# A helical minibinder against a replication initiator A N-terminal domain

The site on this target, a replication initiator A N-terminal domain-containing protein from Eubacteriales, posed a problem of mixed chemistry. Lysines and arginines lay among exposed nonpolar side chains, many of them on loops. A binder had to cover the nonpolar groups while leaving the charged ones paired or open to water. All structures and outcomes below came from a prediction model, and no binding was measured.

Target sequence: MKENISFEFIKSDKTEPNIYYRIPKILFESSVFEDLSTDAKYLYSFMLDRVSLSSKNKWIDPDGRVYIIYTVKQVCEILKCGKDKASKLLAELDSENGIGLIERVRRGLCKPDKIYVKDIVVRKDHVDKKESAASENATSGDRFNRLQEGEKQRS

Starting binder, 67 residues: QSRMARLYQLAKENPDKAVDYYRDMVDEYGELEQAAALGEKEAEYEEAERIARENPSFLAAVERLRQ

This is the structural model for those sequences.
């Protein structure tokens, strides 16, 4: 039996208690990712969520890099797809067969790979070369205004 | 280990089913690991791996399935 679910209008005083996955907009806005399938973009985003939920003391390699365990069965379950498609989606993402948004590292014979999920880093340093056209008075909304939220932690 | 022996037999008889069987083994380990519920099963998997490494034909069959 499923939960009781209703759909209601969003009101201007809504507090945001919703649980959601964060899907990087760049996956849909940059031509770098145009050949990446929509399901692969979702899968990457689900893996990012797994990383953010991981305890850093639980799945951290000796170099301080966070990894996840994500099985083919789990891909099949969340995307409602078969095993062959799940394997192809993982291949689209990995560094060996695809775009390199994840790195799969083999472990023991019957163990799932460690999966390192990579961050998408945008660096457009060339912008300052001659930004007289730039609304230089404007907020410099450079793409990698990558203030690490961690360093401005409020809570 | 009966699961490794079955995997080896399937790899010879029906590669497609062997891939599925291998994936199911790997998925099982991963799910147990995520739940911190490996327990005695970890020793079982280590023993199976040791047996596989001591049998070159069996190891080769499993390595062909690792994709």

In the starting model, binder helix 2 ran across the site. Its V26 and Y29 lay against the target's C110–P112 stretch, while its D24, E31 and E33 formed salt bridges with target K83, K73 and R107, respectively. Binder Q34 reached target W59, I69 and Q74, and helices 3 and 4 met target L109. A script chose the replacements, and each round was compared with the running best.

## Binder helices 2 to 4 at the target's C110 loop and K73

Round 1 introduced D16->E/R23->D/V26->I/A52->I and came out ahead in the prediction. In helix 2, binder V26 had rested on target C110 and P112, and the larger I26 also reached K111. In helix 3, A52 had only grazed target L109, whereas I52 lay against C110. R23->D gave up a hydrogen bond to target S87, and loop position 16 made no lasting contact in either form.

The binder also shifted. Its M25 met target C110, A37 met W59 and E49 paired with K111, while Y22, E49 and L59 lost their earlier contacts with target L109. Fuller nonpolar coverage of C110 was a plausible source of the gain, though no single replacement could be credited. This design became the running best.

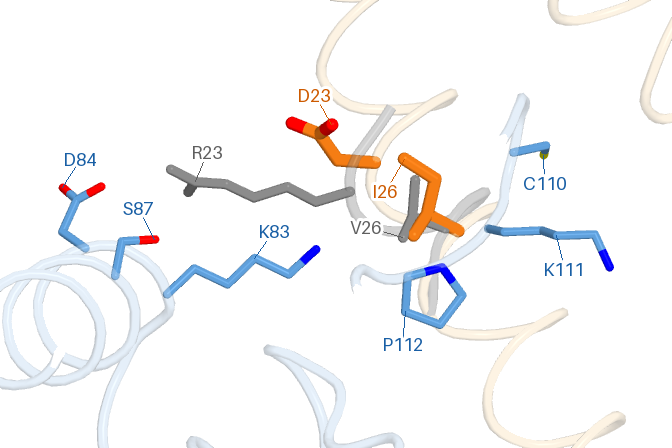
Binder V26->I and R23->D near target K83, S87 and C110–P112, with old side chains in gray, new ones in orange and target residues in blue. Each close-up shows one of several predicted models, with close polar atoms joined by dashes; the text follows the consensus of the predictions, so the two can differ.

Round 2, D27->S/E31->S, ranked far worse and was discarded. Binder D27 had lain against target T71 and K73, and E31 had formed a salt bridge with K73 despite the like charge of target E77 nearby. With the serines, the model could not place the binder reliably. Removing both carboxylates beside the lysine probably cost more than any relief from E77, but the two replacements were not tested separately.

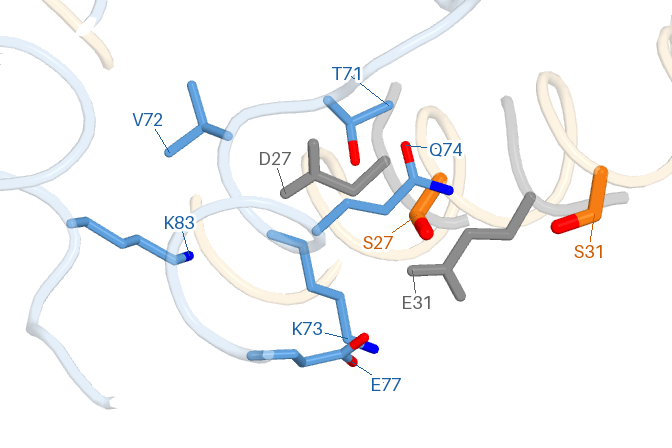
Binder D27->S and E31->S with target T71, K73, Q74 and E77.

Round 3 combined M25->F/I26->L/D27->N/L59->S, which the calculation disfavored. Binder M25 and I26 had covered target C110, D27 had met T71 and K73, and L59 in helix 4 had lightly brushed L109. The variant had no dependable binding mode, so its contacts could not be read. It reshaped the nonpolar patch and removed a negative charge beside K73 at once, and either might have mattered. The running best stood.

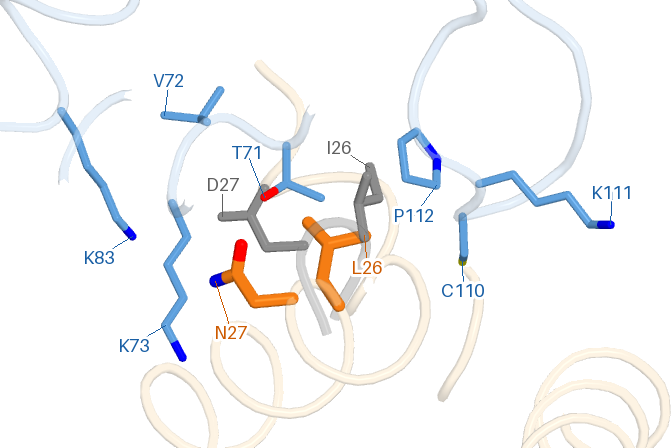
Binder D27->N and I26->L with target T71, K73 and C110–P112.

In round 4, I26->F alone had a negative predicted effect and was dropped. The binder's isoleucine had fitted against target C110, K111 and P112, but with phenylalanine the placement of the binder became uncertain. Since both side chains are hydrophobic, the result suggested a constraint of shape, with too little room for a rigid aromatic ring.

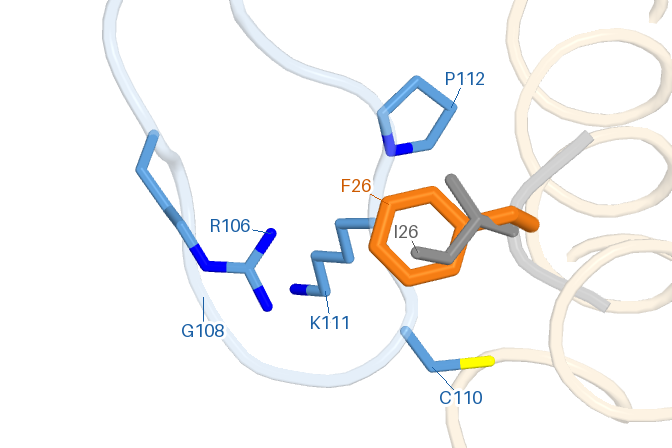
Binder I26->F beside target C110, K111 and P112.

Round 5, A60->R in helix 4, left the ranking essentially unchanged. Binder residue 60 lay against target L109 as either alanine or arginine, and binder L59 regained contact with that leucine. Arginine's aliphatic stem can cover a nonpolar group while its charge stays in water, which may explain the tolerance. A60 was retained.

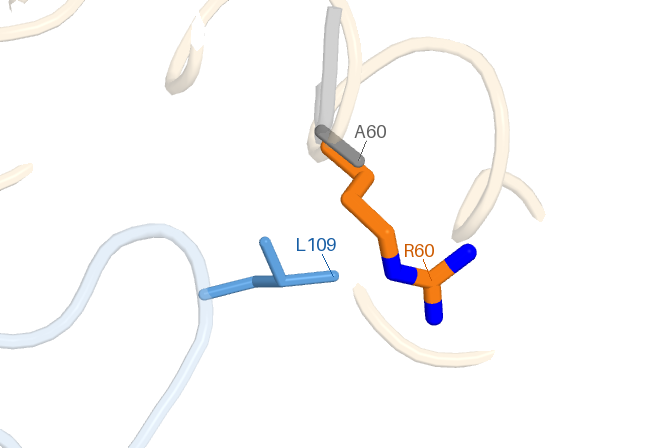
Binder A60->R next to target L109.

## Binder helix 2 over target W59, I69 and R107

Round 6 made the replacement G30->N, which ranked lower. Binder G30, in helix 2, had sat just within reach of target I69, T71 and P112. Asparagine pressed against T71 and P112, while binder D27 gained a hydrogen bond to T71 and I52 reached L109. However, binder E31 lost its salt bridge to target K73, and Q34 lost its contact with W59 and its hydrogen bond to the I69 backbone. Glycine apparently let the helix approach closely, so that an added side chain disturbed its neighbors. G30 stayed.

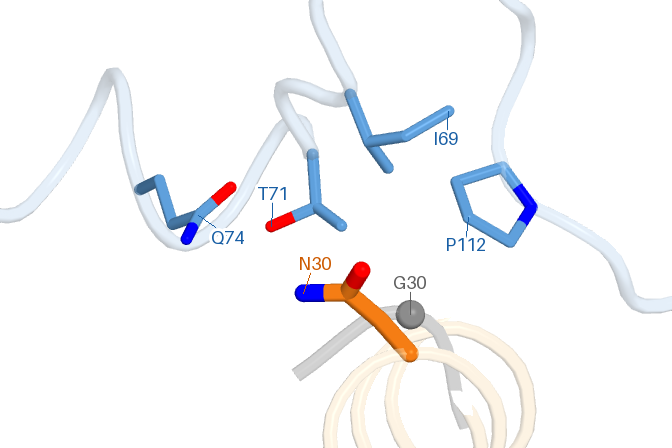
Binder G30->N among target I69, T71, Q74 and P112.

With E33->L/A60->I in round 7, the design fell far behind in the prediction and was set aside. Binder E33 had paired with target R107, and A60 had touched L109. No trustworthy complex emerged for the variant. Leucine cannot balance an arginine's charge, and position 60 had already accepted a large side chain, so the lost salt bridge was the likelier cause. A poor fit of the β-branched isoleucine remained possible.

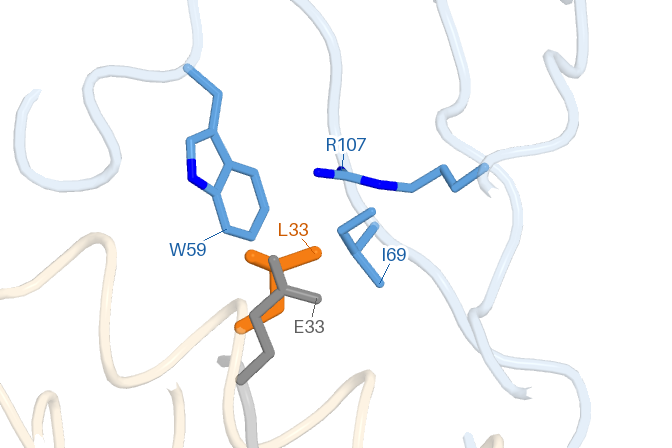
Binder E33->L with target W59, I69 and R107.

The predicted effect of A37->K in round 8 was neutral. Binder A37, farther along helix 2, had rested on target W59. Lysine kept that contact and added a hydrogen bond to the backbone of target K58, but binder Q34 no longer lay against W59. The gain and the loss may have offset each other, and the replacement was not carried forward.

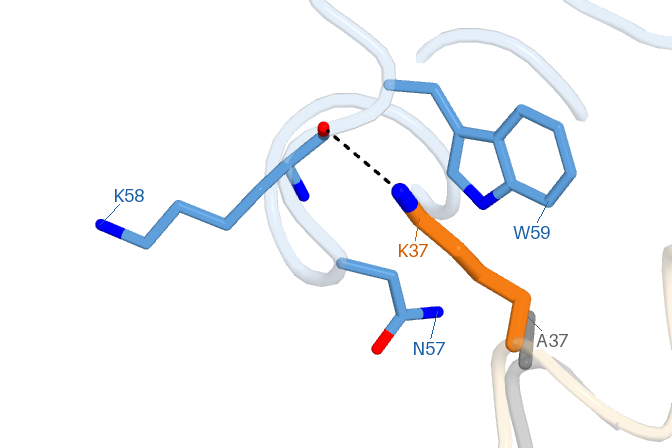
Binder A37->K beside target N57, K58 and W59.

Round 9, E31->Y/Y45->E, was strongly disfavored by the calculation, and neither replacement was kept. Binder E31 had both lain along target K73 and paired with its charge, whereas Y45 in helix 3 had only skimmed K111. The model found no convincing position for the new binder. As in round 2, losing the carboxylate beside K73 accompanied a large drop, although removing Y45 could also have affected the binder's own fold.

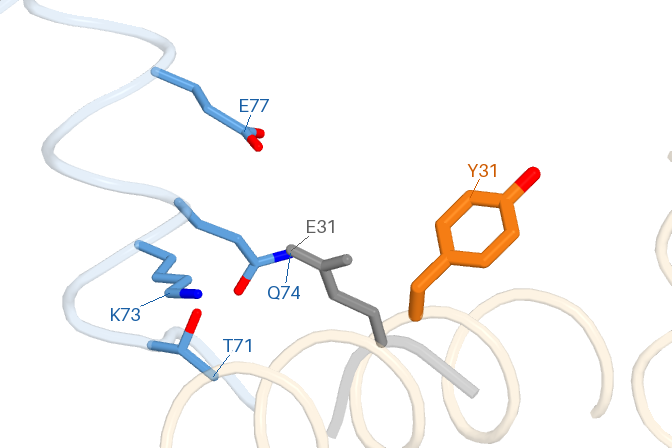
Binder E31->Y with target T71, K73, Q74 and E77.

Round 10 introduced I26->W/Q34->F and ranked much lower, leaving the running best in place. Binder I26 had covered target C110–P112. Q34 had lain against target W59 and I69 while hydrogen bonding to the I69 backbone and to Q74. The variant's binding mode was unresolved. A phenylalanine side chain cannot make those hydrogen bonds, and tryptophan is bulkier than the ring already disfavored at position 26, so both replacements may have contributed.

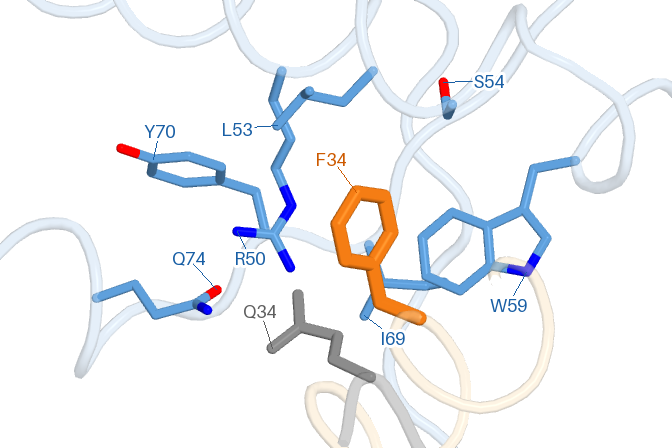
Binder Q34->F with target W59, I69, Y70 and Q74.

## The K83 edge, the C110 patch and the binder's outer surface

In round 11, D24->E/S57->E ranked higher and became the running best. Binder D24 in helix 2 had formed a salt bridge with target K83, yet E24 held no persistent target contact. Position 57 in helix 4 had none before or after. The contacts did not explain the gain. Glutamate's greater helix propensity, or added negative charge near a basic site, might have helped.

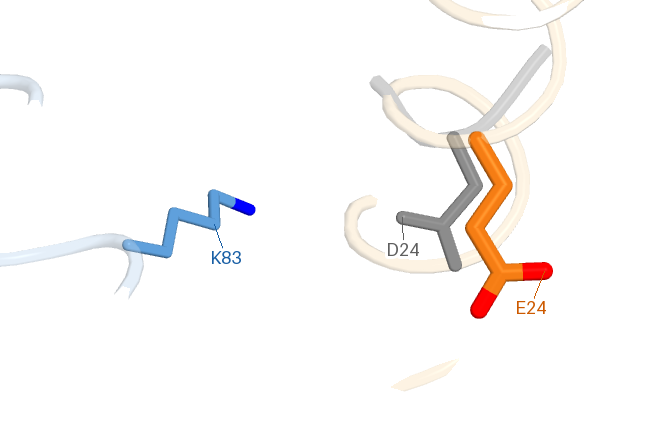
Binder D24->E near target K83.

Round 12, D23->W/M25->W, had a large negative predicted effect and was rejected. Binder D23 had been at the fringe of target K83, and M25 had lain on C110. With the tryptophans, the binder could not be positioned with confidence. The large rings may have crowded the interface, and a negative charge near K83 was also lost, but these effects could not be separated.

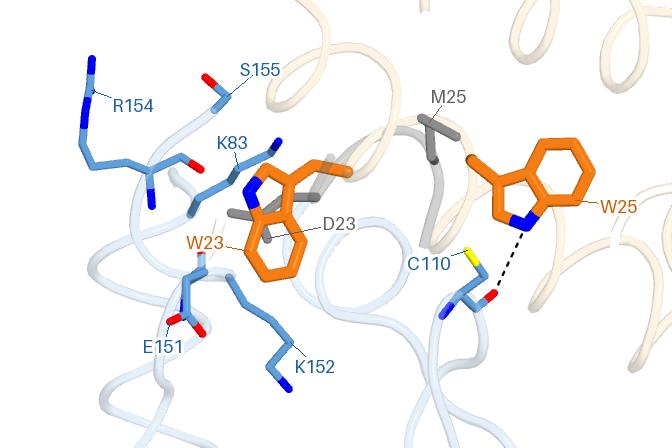
Binder M25->W and D23->W with target K83 and C110, among other target residues.

Round 13, D20->E, came out level with the running best and was not adopted. Binder D20 in helix 2 had made only glancing contact with target K83, and E20 made no consistent contact. Elsewhere, binder R66 came close to the like charge of target R106. A peripheral replacement that conserved charge seemed to matter little.

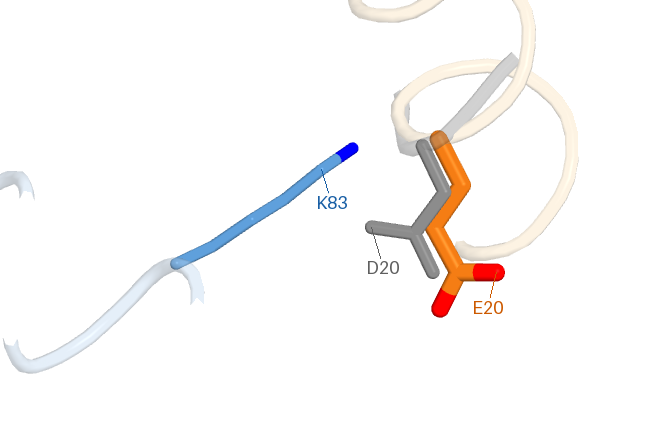
Binder D20->E near target K83.

For M25->I/E49->R in round 14, the prediction placed the design far behind, and both replacements were dropped. Binder residue 25 still touched target C110 as isoleucine, but R49 in helix 3 lost the salt bridge that E49 had made with target K111. Binder I26 and I52 also lost contact with K111, while Y29 and L59 gained contact with C110. Reversing the charge beside K111 may have pushed that lysine away, although a stiffer, branched residue at position 25 could also have rearranged the patch.

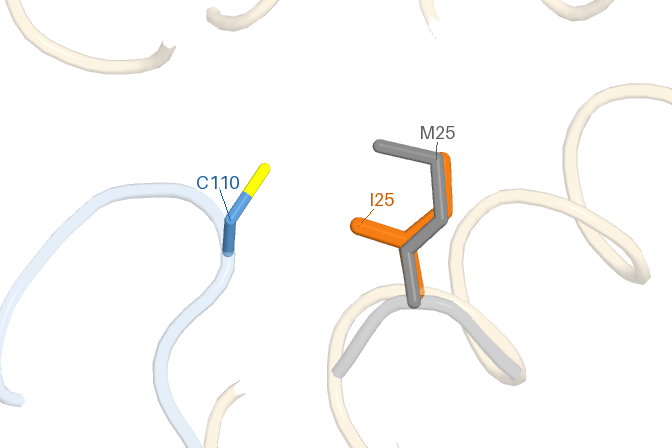
Binder M25->I against target C110.

Round 15, K41->G, was favored by the calculation and became the running best. This binder loop position had no stable target contact with either residue. Binder I26 and I52 lost their contacts with target K111, and E49 lost its salt bridge to it, so the contacts did not account for the improvement. Glycine may have eased the turn after helix 2, or removing a positive charge may have suited the basic site. The result also showed that the E49–K111 pair was dispensable, so its loss alone was unlikely to explain round 14.

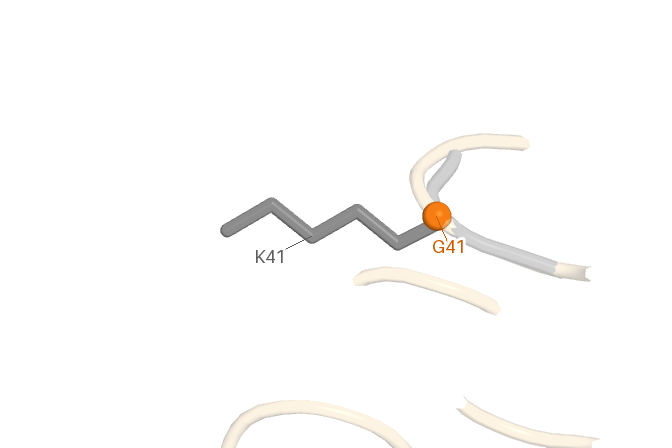
Binder K41->G, with no target residue close enough to be drawn.

Round 16 combined D23->R/E24->D/I26->V/E57->G, ranked far worse and was not kept. In the running best, binder D23 had formed a salt bridge with target K83. R23 made no steady contact, and D24 took over the pairing. V26 touched target C110 and P112, as I26 had, and also K111, while position 57 remained out of contact. So similar an interface did not explain the drop. The less negative net charge, the smaller side chain at position 26 or a glycine weakening helix 4 could each have contributed.

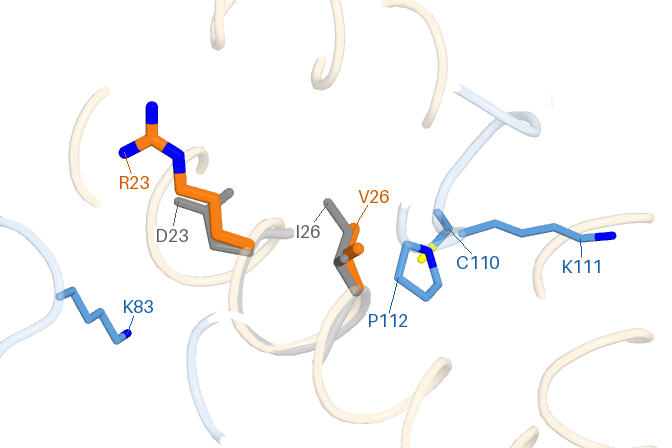
Binder I26->V and D23->R with target K83 and C110–P112.

## The whole complex

The best design overall was that of round 15, carrying D16->E/R23->D/D24->E/V26->I/K41->G/A52->I/S57->E. It ranked far better than the starting design, and its interface was predicted with confidence.

Final binder: QSRMARLYQLAKENPEKAVDYYDEMIDEYGELEQAAALGEGEAEYEEAERIIRENPEFLAAVERLRQ

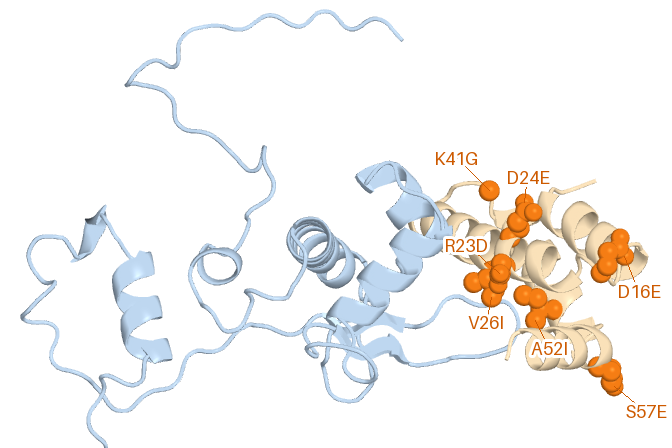
The final complex, with the target in pale blue, the binder in pale orange and side chains that differ from the start as orange spheres.

## What this target wants from a binder

The predictions favored a closely seated helix 2 that combined nonpolar packing with acidic partners for the target's basic residues. Binder Y22, M25, I26, Y29 and I52 covered target C110–P112, with Y22 also hydrogen bonding to the C110 backbone. Position 26 suited a medium-sized aliphatic side chain, and position 30 suited glycine over asparagine. Binder Q34 supplied an amide for the target's I69 backbone and Q74, while A37 and A60 touched W59 and L109 and tolerated long basic replacements.

The favored design placed binder D27 and E31 at target K73, E33 at R107, D23 at K83 and E63 at R106. Away from the interface, the calculation favored glycine at loop position 41 and, as a pair, glutamates at 24 and 57.

The clearest things to avoid, each tested alone, were phenylalanine at binder position 26 and asparagine at 30. Combined replacements also argued, less directly, against removing the acids at 23, 27, 31 or 33, replacing M25 or Q34, and placing arginine at 49.